# Side-chain substitutions in a minibinder for archaeal GrpE

The starting design was an 87-residue minibinder whose two helices lay along a helical surface of its target, the archaeal nucleotide exchange factor GrpE.

Target sequence: METAQKEFERWRQRERRLIEALDQVEDERRRLDEELGRVEQQVVYYDHLARDMKKELGRPGLSNLLSSLRKS

Starting binder sequence: SDEDDEGTPAGREARLRARLRASLAEKRLLEVRIRRLSRIFGSTIDFIGEIGREAPPGGRAEIARIYREAEAIADELARNEARVKAV

Backbone model:
């Protein structure tokens, strides 16, 4: 009886700690996913910019391209 | 099914196991996504650097700035990879 009650309390404490740990892991992954989404958009932007610079390489339009795309 | 009450011990364990499986799947997806982006962006950074060496002197400062900005993004991506592996 006393042993069974103690085991029930320990089980509930382990379950609570597991739930809290899973919540923390899920929150961290959600933050990482959001940050990665932002980084991915920047990757696409610079990939497109590099392709545009290649097309203008050796031409006078390169300076205009760089000024046009970098103004913010 | 018949006894699948979310308030029972068996129901709670089933939900925790499902959350763990989903968590591991999400981590795997993030790892794959990061590896793909790292591969693509490494080539992009190298290309920007090559363009900077071939550009006329009047454009080199701007391209060097763009190169440094891209390097910062690659550093951010590497940090994201380390954080995902730590999860």
């Amino acid at each position: 009886m006393e042993t069974a009650q103690k085991e029930f309390e320990r089980w509930r404490q382990r379950e609570r700690r597991l739930i809290e740990a899973l919540d923390q892991v899920e929150d961290e992954r959600r933050r990482l996913d959001e940050e990665l989404g932002r980084v991915e958009q920047q990757v696409v932007y610079y990939d497109h910019l590099a392709r545009d610079m290649k097309k203008e390489l050796g031409r006078p339009g390169l300076s205009n391209l760089l000024s046009s795309l970098r103004k913010s | 099914s018949d006894e699948d009450d979310e308030g029972t011990p068996a129901g709670r364990e089933a939900r925790l196991r499902a959350r763990l499986r989903a968590s591991l799947a999400e981590k795997r997806l993030l790892e794959v996504r990061i590896r793909r982006l790292s591969r693509i962006f490494g080539s992009t950074i190298d290309f920007i650097g090559e363009i900077g060496r071939e550009a006329p002197p009047g454009g080199r400062a701007e391209i060097a700035r763009i190169y440094r900005e891209a390097e910062a993004i690659a550093d951010e991506l590497a940090r994201n990879e380390a954080r995902v592996k730590a999860v």

Binder helix 1 ran from target E15 to L57, mixing hydrophobic contacts with salt bridges made by its arginines. Helix 2 came back the other way, from target L66 and R70 past Y46 and V39 to L32. The helices shared target Y46, which met binder F41 from the first and binder I66, E69 and I73 from the second.

All structures and outcomes here were computed predictions, not laboratory measurements. Each variant was made from the working design, the best binder up to that point, and compared with it.

## I to V at position 66

This variant scored level with the starting design, which was retained. In helix 2, binder I66 had touched target Y46, L49 and M53. Valine, one carbon smaller, no longer reached M53, but the remaining hydrophobic contact apparently sufficed.

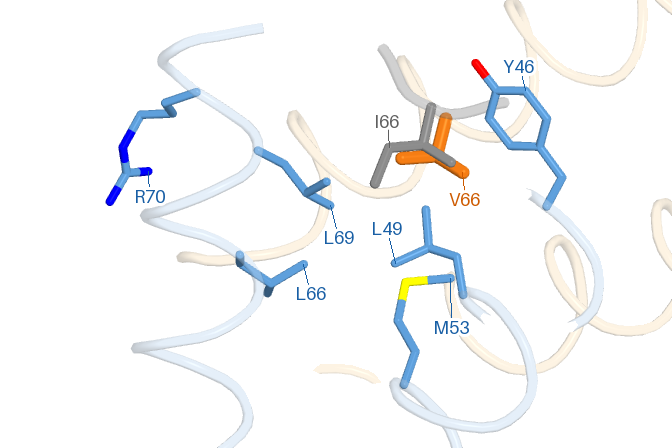
I to V at binder position 66, with the old side chain in gray, the new one in orange and target residues including Y46, L49 and M53 in blue. In every panel, a dashed line is a polar contact in that particular model; the text counts only contacts that most of the models share.

## N to F at position 80

The result was a tie, so asparagine stayed. Binder N80, in helix 2, only grazed target L32, E35, L36 and V39. Phenylalanine settled against all of them, and binder E13 picked up a distant contact with target W11. Covering this largely nonpolar patch made chemical sense, and the contacts did not explain why it brought no gain.

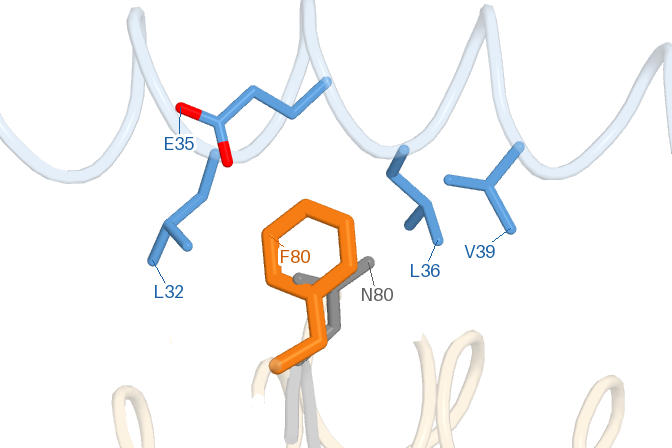
N to F at binder position 80, beside target L32, E35, L36 and V39.

## F to L at position 47

Leucine scored above the working design and was carried forward. Binder F47, in helix 1, had rested on target K54. Leucine kept that contact and also reached target A50, while binder E50 formed a salt bridge with target K54. The smaller, branched side chain may have fitted closer to the alanine and left the lysine better placed for charge pairing.

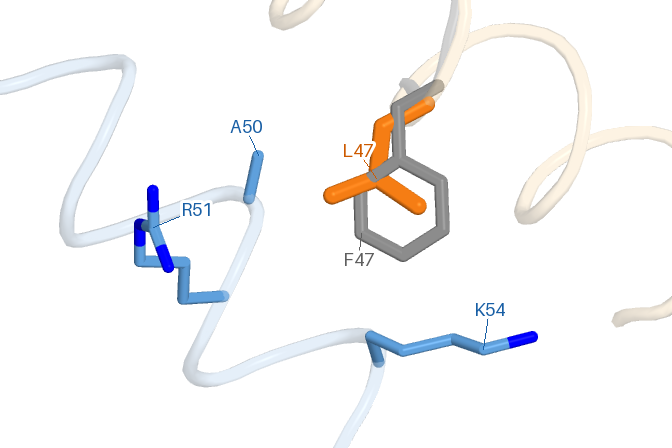
F to L at binder position 47, with target A50, R51 and K54.

## E to K at position 76

Reversing this charge made no appreciable difference, and glutamate was kept. In the working design's model, binder E76 in helix 2 touched target V39 and lay near the like charge of target E35. Lysine removed that possible repulsion and kept the valine contact, but formed no salt bridge. Charge seemed to matter little here.

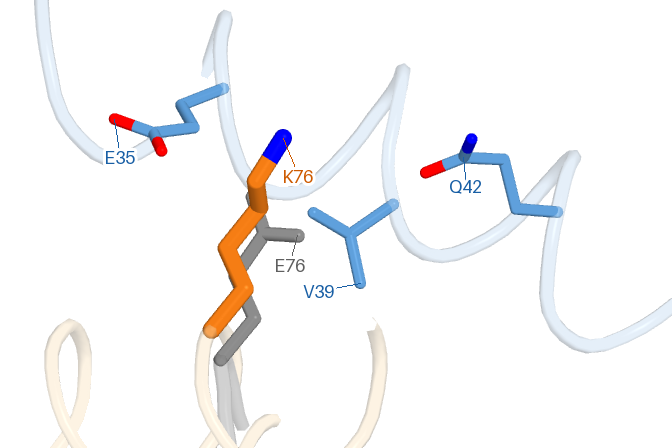
E to K at binder position 76, near target E35, V39 and Q42.

## E to Q at position 26 and P to S at position 56

Together these substitutions scored on a par with the working design, and neither was adopted. Binder E26 in helix 1 had leaned on target R29; glutamine did so too and added a hydrogen bond. In the binder's loop, P56 had brushed target L62, whereas serine made no lasting contact. Binder E13 also gained a salt bridge with target R14. The individual effects could have been small or could have cancelled.

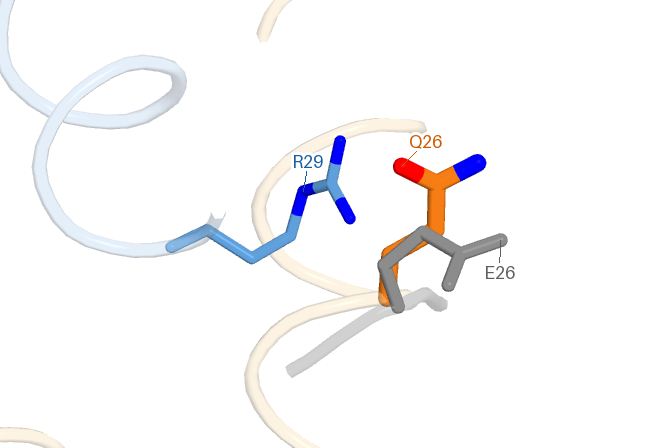
E to Q at binder position 26, next to target R29.

## F to Y at position 41

Tyrosine scored below the working design and was dropped. Either ring at this helix 1 position contacted target V43 and Y46, and binder A70 even gained a contact with target Y46, so the contacts alone did not account for the decline. One possibility is that the added hydroxyl sat in nonpolar surroundings, giving up water without finding a hydrogen-bond partner.

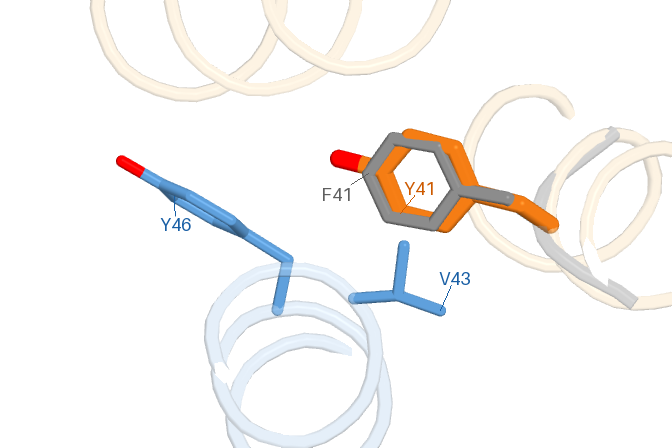
F to Y at binder position 41, with target V43 and Y46.

## T to M at position 44 and I to M at position 73

This pair scored far below the working design and was discarded. Binder T44 in helix 1 had hydrogen-bonded to target D47, and binder I73 in helix 2 had sat against target Q42 and Y46. The variant could not be placed reliably on the target, leaving no new contacts to interpret. Methionine lacks threonine's hydroxyl and is longer than either original residue, so a lost hydrogen bond or crowding was plausible, but neither substitution could be blamed individually.

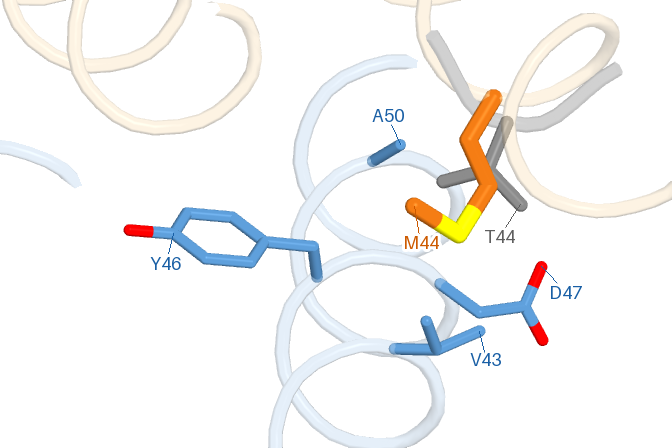
T to M at binder position 44, with target V43, Y46, D47 and A50.

## R to F at position 83

The variant scored about the same as the working design, which kept its arginine. Near the end of helix 2, binder R83 had paired with target E28 and touched target L32, while lying close to the positive target R31. Phenylalanine held no stable contact. Elsewhere, binder E13 gained contacts with target R14 and L18, including a salt bridge to the arginine, and binder R19 lost its bridge to target D23. Attraction and repulsion at position 83 may have roughly balanced.

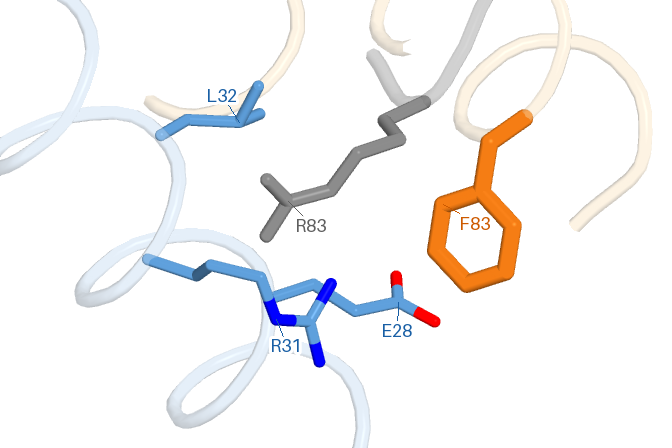
R to F at binder position 83, near target E28, R31 and L32.

## N to L at position 80

With leucine here, the variant scored above the working design and replaced it. Where asparagine had only skimmed the surface, binder L80 lay against target E35, L36 and V39. Hydrophobicity alone could not explain the gain, since phenylalanine had covered this patch without benefit, although before position 47 changed. Leucine's shape and strong preference for helices may have let it fill the space with less strain.

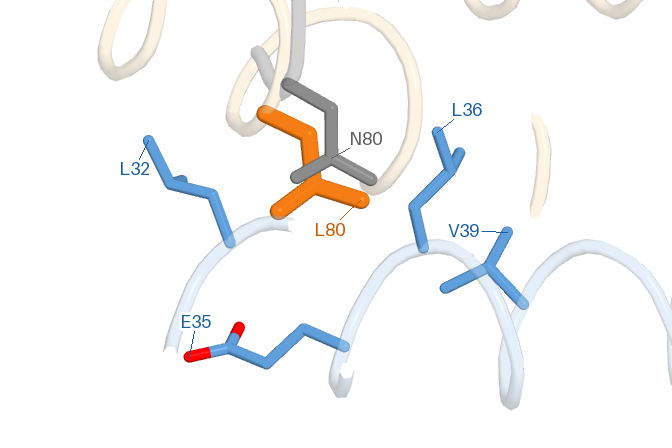
N to L at binder position 80, beside target L32, E35, L36 and V39.

## R to E at position 33

This reversal scored even with the working design and was not kept. Binder R33 in helix 1 had formed salt bridges with target D33 and E40. Glutamate lost them and put a negative charge near target E40, preserving only the contact with target L36. The contacts did not explain this tolerance, though salt bridges exposed to water often contribute little net stability.

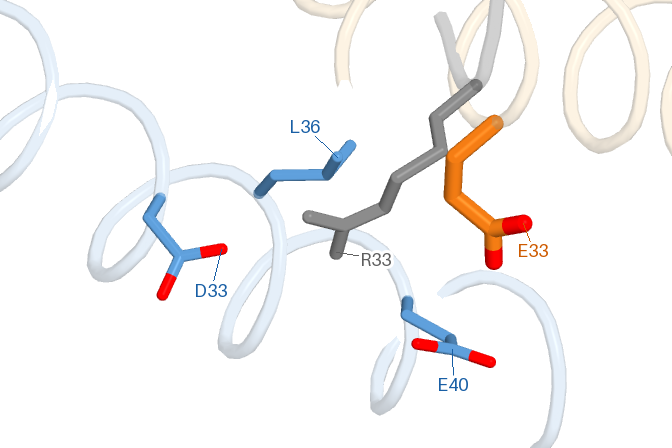
R to E at binder position 33, with target D33, L36 and E40.

## P to D at position 9

The outcome was essentially unchanged, and proline remained. Early in helix 1, both residues touched target W11. Aspartate added a salt bridge with target R12, while the binder's own R12 lost contact with target W11, perhaps offsetting the new pairing.

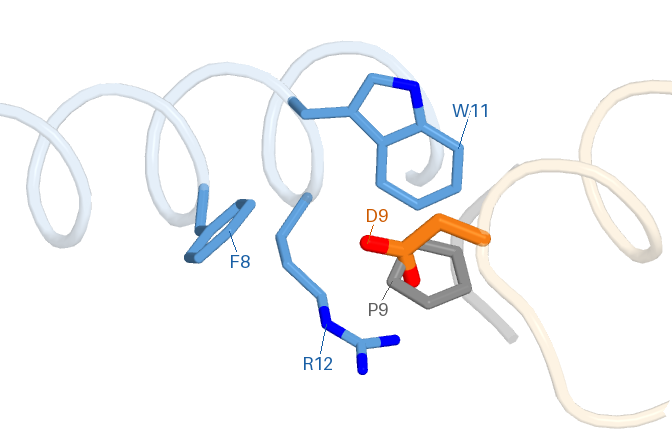
P to D at binder position 9, near target F8, W11 and R12.

## I to V at position 63

Valine tied with the working design and was set aside. Like binder I63 in helix 2, it contacted target L66, suggesting that the extra carbon was dispensable. Farther away, binder I51 gained a contact with target A50, and binder P9 and R12 lost theirs with target W11.

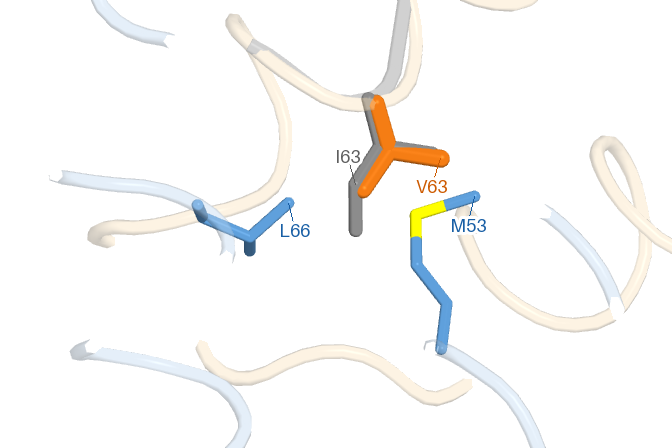
I to V at binder position 63, with target M53 and L66.

## K to I at position 27 and G to D at position 59

The double substitution scored above the working design, and both changes were carried forward. In helix 1, binder I27 rested on target R29 as lysine had. In helix 2, binder G59 had scarcely reached target L66, whereas aspartate lay against target S63 and L66 and hydrogen-bonded to the serine.

Contacts also shifted along helix 1: binder R17 met target L18, and binder L20 and L24 met target V25, although binder R19 lost its salt bridge with target D23. The new hydrogen bond, closer hydrophobic packing, or both may have helped. Neither substitution was tested alone, so the credit belonged to the pair.

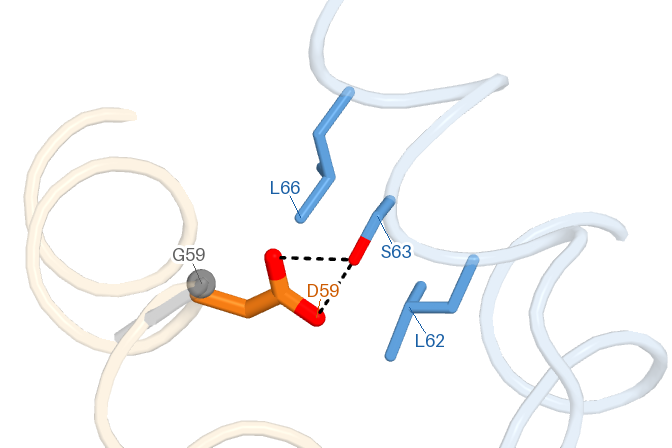
G to D at binder position 59, beside target L62, S63 and L66.

## E to L at position 13

This substitution scored level with the working design and went no further. Binder E13 in helix 1 had a salt bridge with target R14 and a contact with target L18. Leucine spread across target W11, R14, E15 and L18, but binder R17 now sat near the like charge of target R14. Broader packing may have been paid for with poorer charge balance.

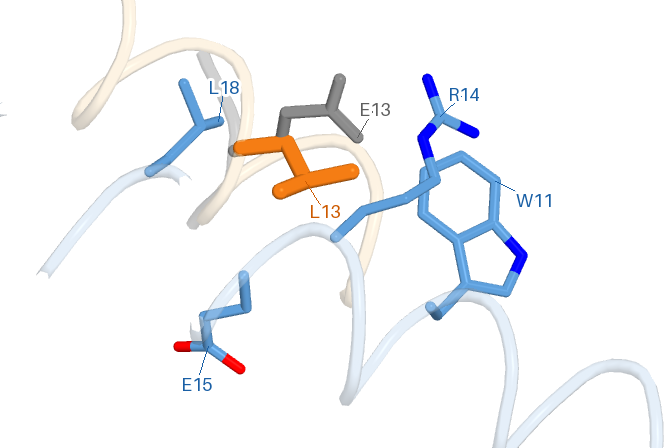
E to L at binder position 13, with target W11, R14, E15 and L18.

## E to L at position 76

Removing the charge produced another tie, so glutamate stayed. In this working design, binder E76 formed a salt bridge with target R38 and touched target V39. Leucine kept only the valine contact, while binder V87 reached target E28 and binder R17 approached the positive target R14. Glutamate, lysine and leucine had all touched target V39 with similar results, suggesting that no particular charge was needed.

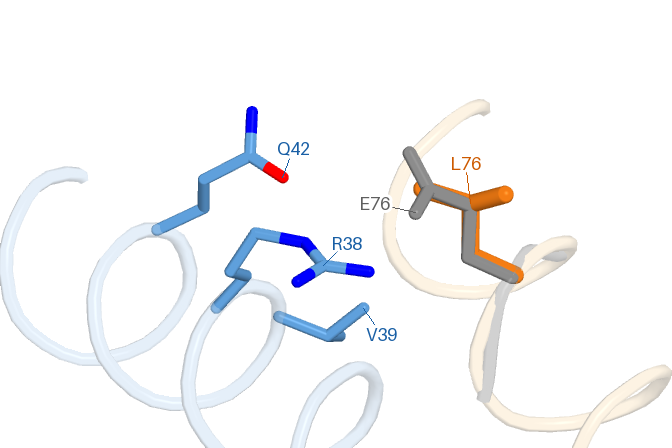
E to L at binder position 76, near target R38, V39 and Q42.

## F to I at position 41

Isoleucine scored about the same as phenylalanine and was not adopted. It held target V43 but lost target Y46, and binder I48 lost target M53. Meanwhile, binder L30 and L37 gained contacts with target L36, and binder E13 with target R14. An aromatic ring thus appeared optional, consistent with the idea that tyrosine's hydroxyl had been the difficulty.

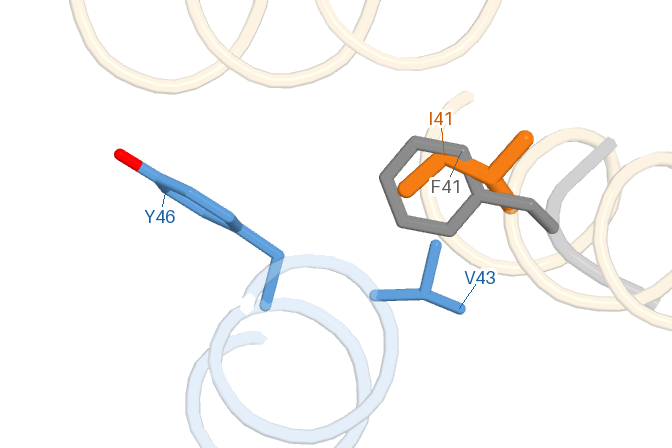
F to I at binder position 41, with target V43 and Y46.

## I to L at position 73

Exchanging these isomers left the variant level with the working design, which kept isoleucine. Binder I73 had contacted target Q42 and Y46. Leucine extended this to target V39 and V43, and binder D59 reached target L62. Either branched side chain seemed adequate, and the wider contact brought no evident advantage.

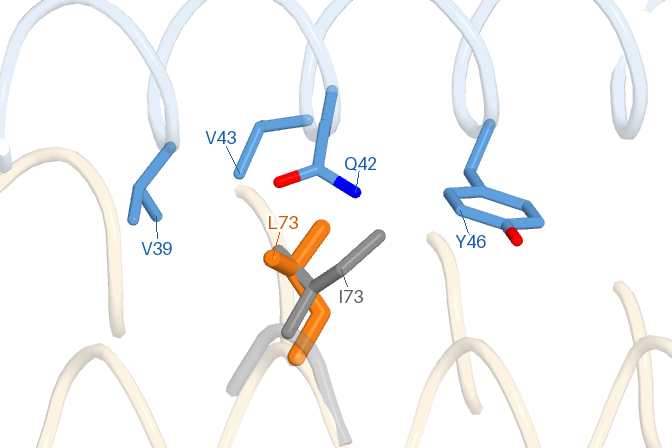
I to L at binder position 73, among target V39, Q42, V43 and Y46.

## E to I at position 26 and I to V at position 34

These helix 1 substitutions together matched the working design, and neither was retained. Binder I26 still touched target R29 but could not make glutamate's salt bridge, while binder V34 preserved the contact with target L36. Elsewhere, binder L30 gained target L36 and binder D59 gained target L62, but binder R83 lost its bridge to target E35 and binder R17 neared the positive target R14. Gains in packing may have balanced the less favorable charges.

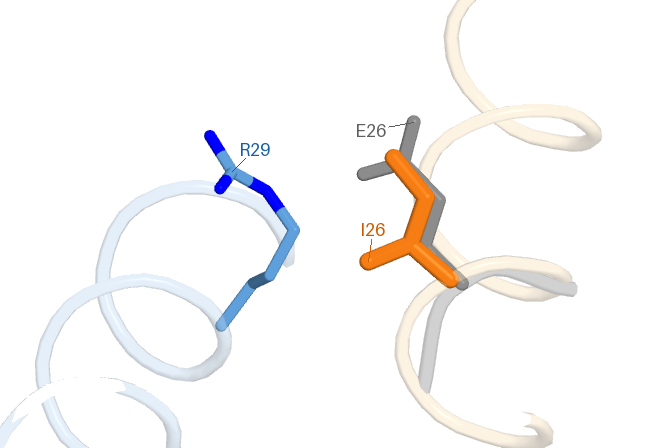
E to I at binder position 26, next to target R29.

## The resulting design and what the target favored

The best design scored far above the start. It carried F to L at position 47, N to L at position 80, K to I at position 27 and G to D at position 59, and its interface was predicted with confidence.

Final binder sequence: SDEDDEGTPAGREARLRARLRASLAEIRLLEVRIRRLSRIFGSTIDLIGEIGREAPPGDRAEIARIYREAEAIADELARLEARVKAV

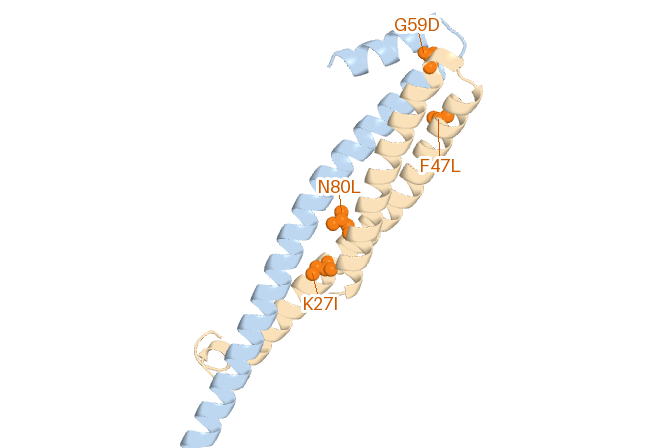
The whole final complex, with the target in pale blue, the binder in pale orange and the side chains that differ from the start as orange spheres.

The predictions favored a long hydrophobic seam, carried by binder L16, L20, L30, I34, F41, I48 and I51 in helix 1 and I63, I66, I73, L77 and V84 in helix 2. Within it, they preferred leucine at binder position 47, against target A50 and K54, and at position 80, against target E35, L36 and V39. They also favored binder I27 and D59 as a pair, the first beside target R29 and the second hydrogen-bonded to target S63.

Binder positions 63, 66 and 73 accepted similar branched nonpolar residues, and individual salt bridges at positions 13, 33, 76 and 83 appeared replaceable. The changes to avoid were tyrosine at position 41 and the combination of methionines at 44 and 73. Around target V43, Y46 and D47, the predictions supported keeping a wholly nonpolar side chain at binder position 41, the small hydrogen-bonding threonine at 44, and isoleucine or leucine at 73.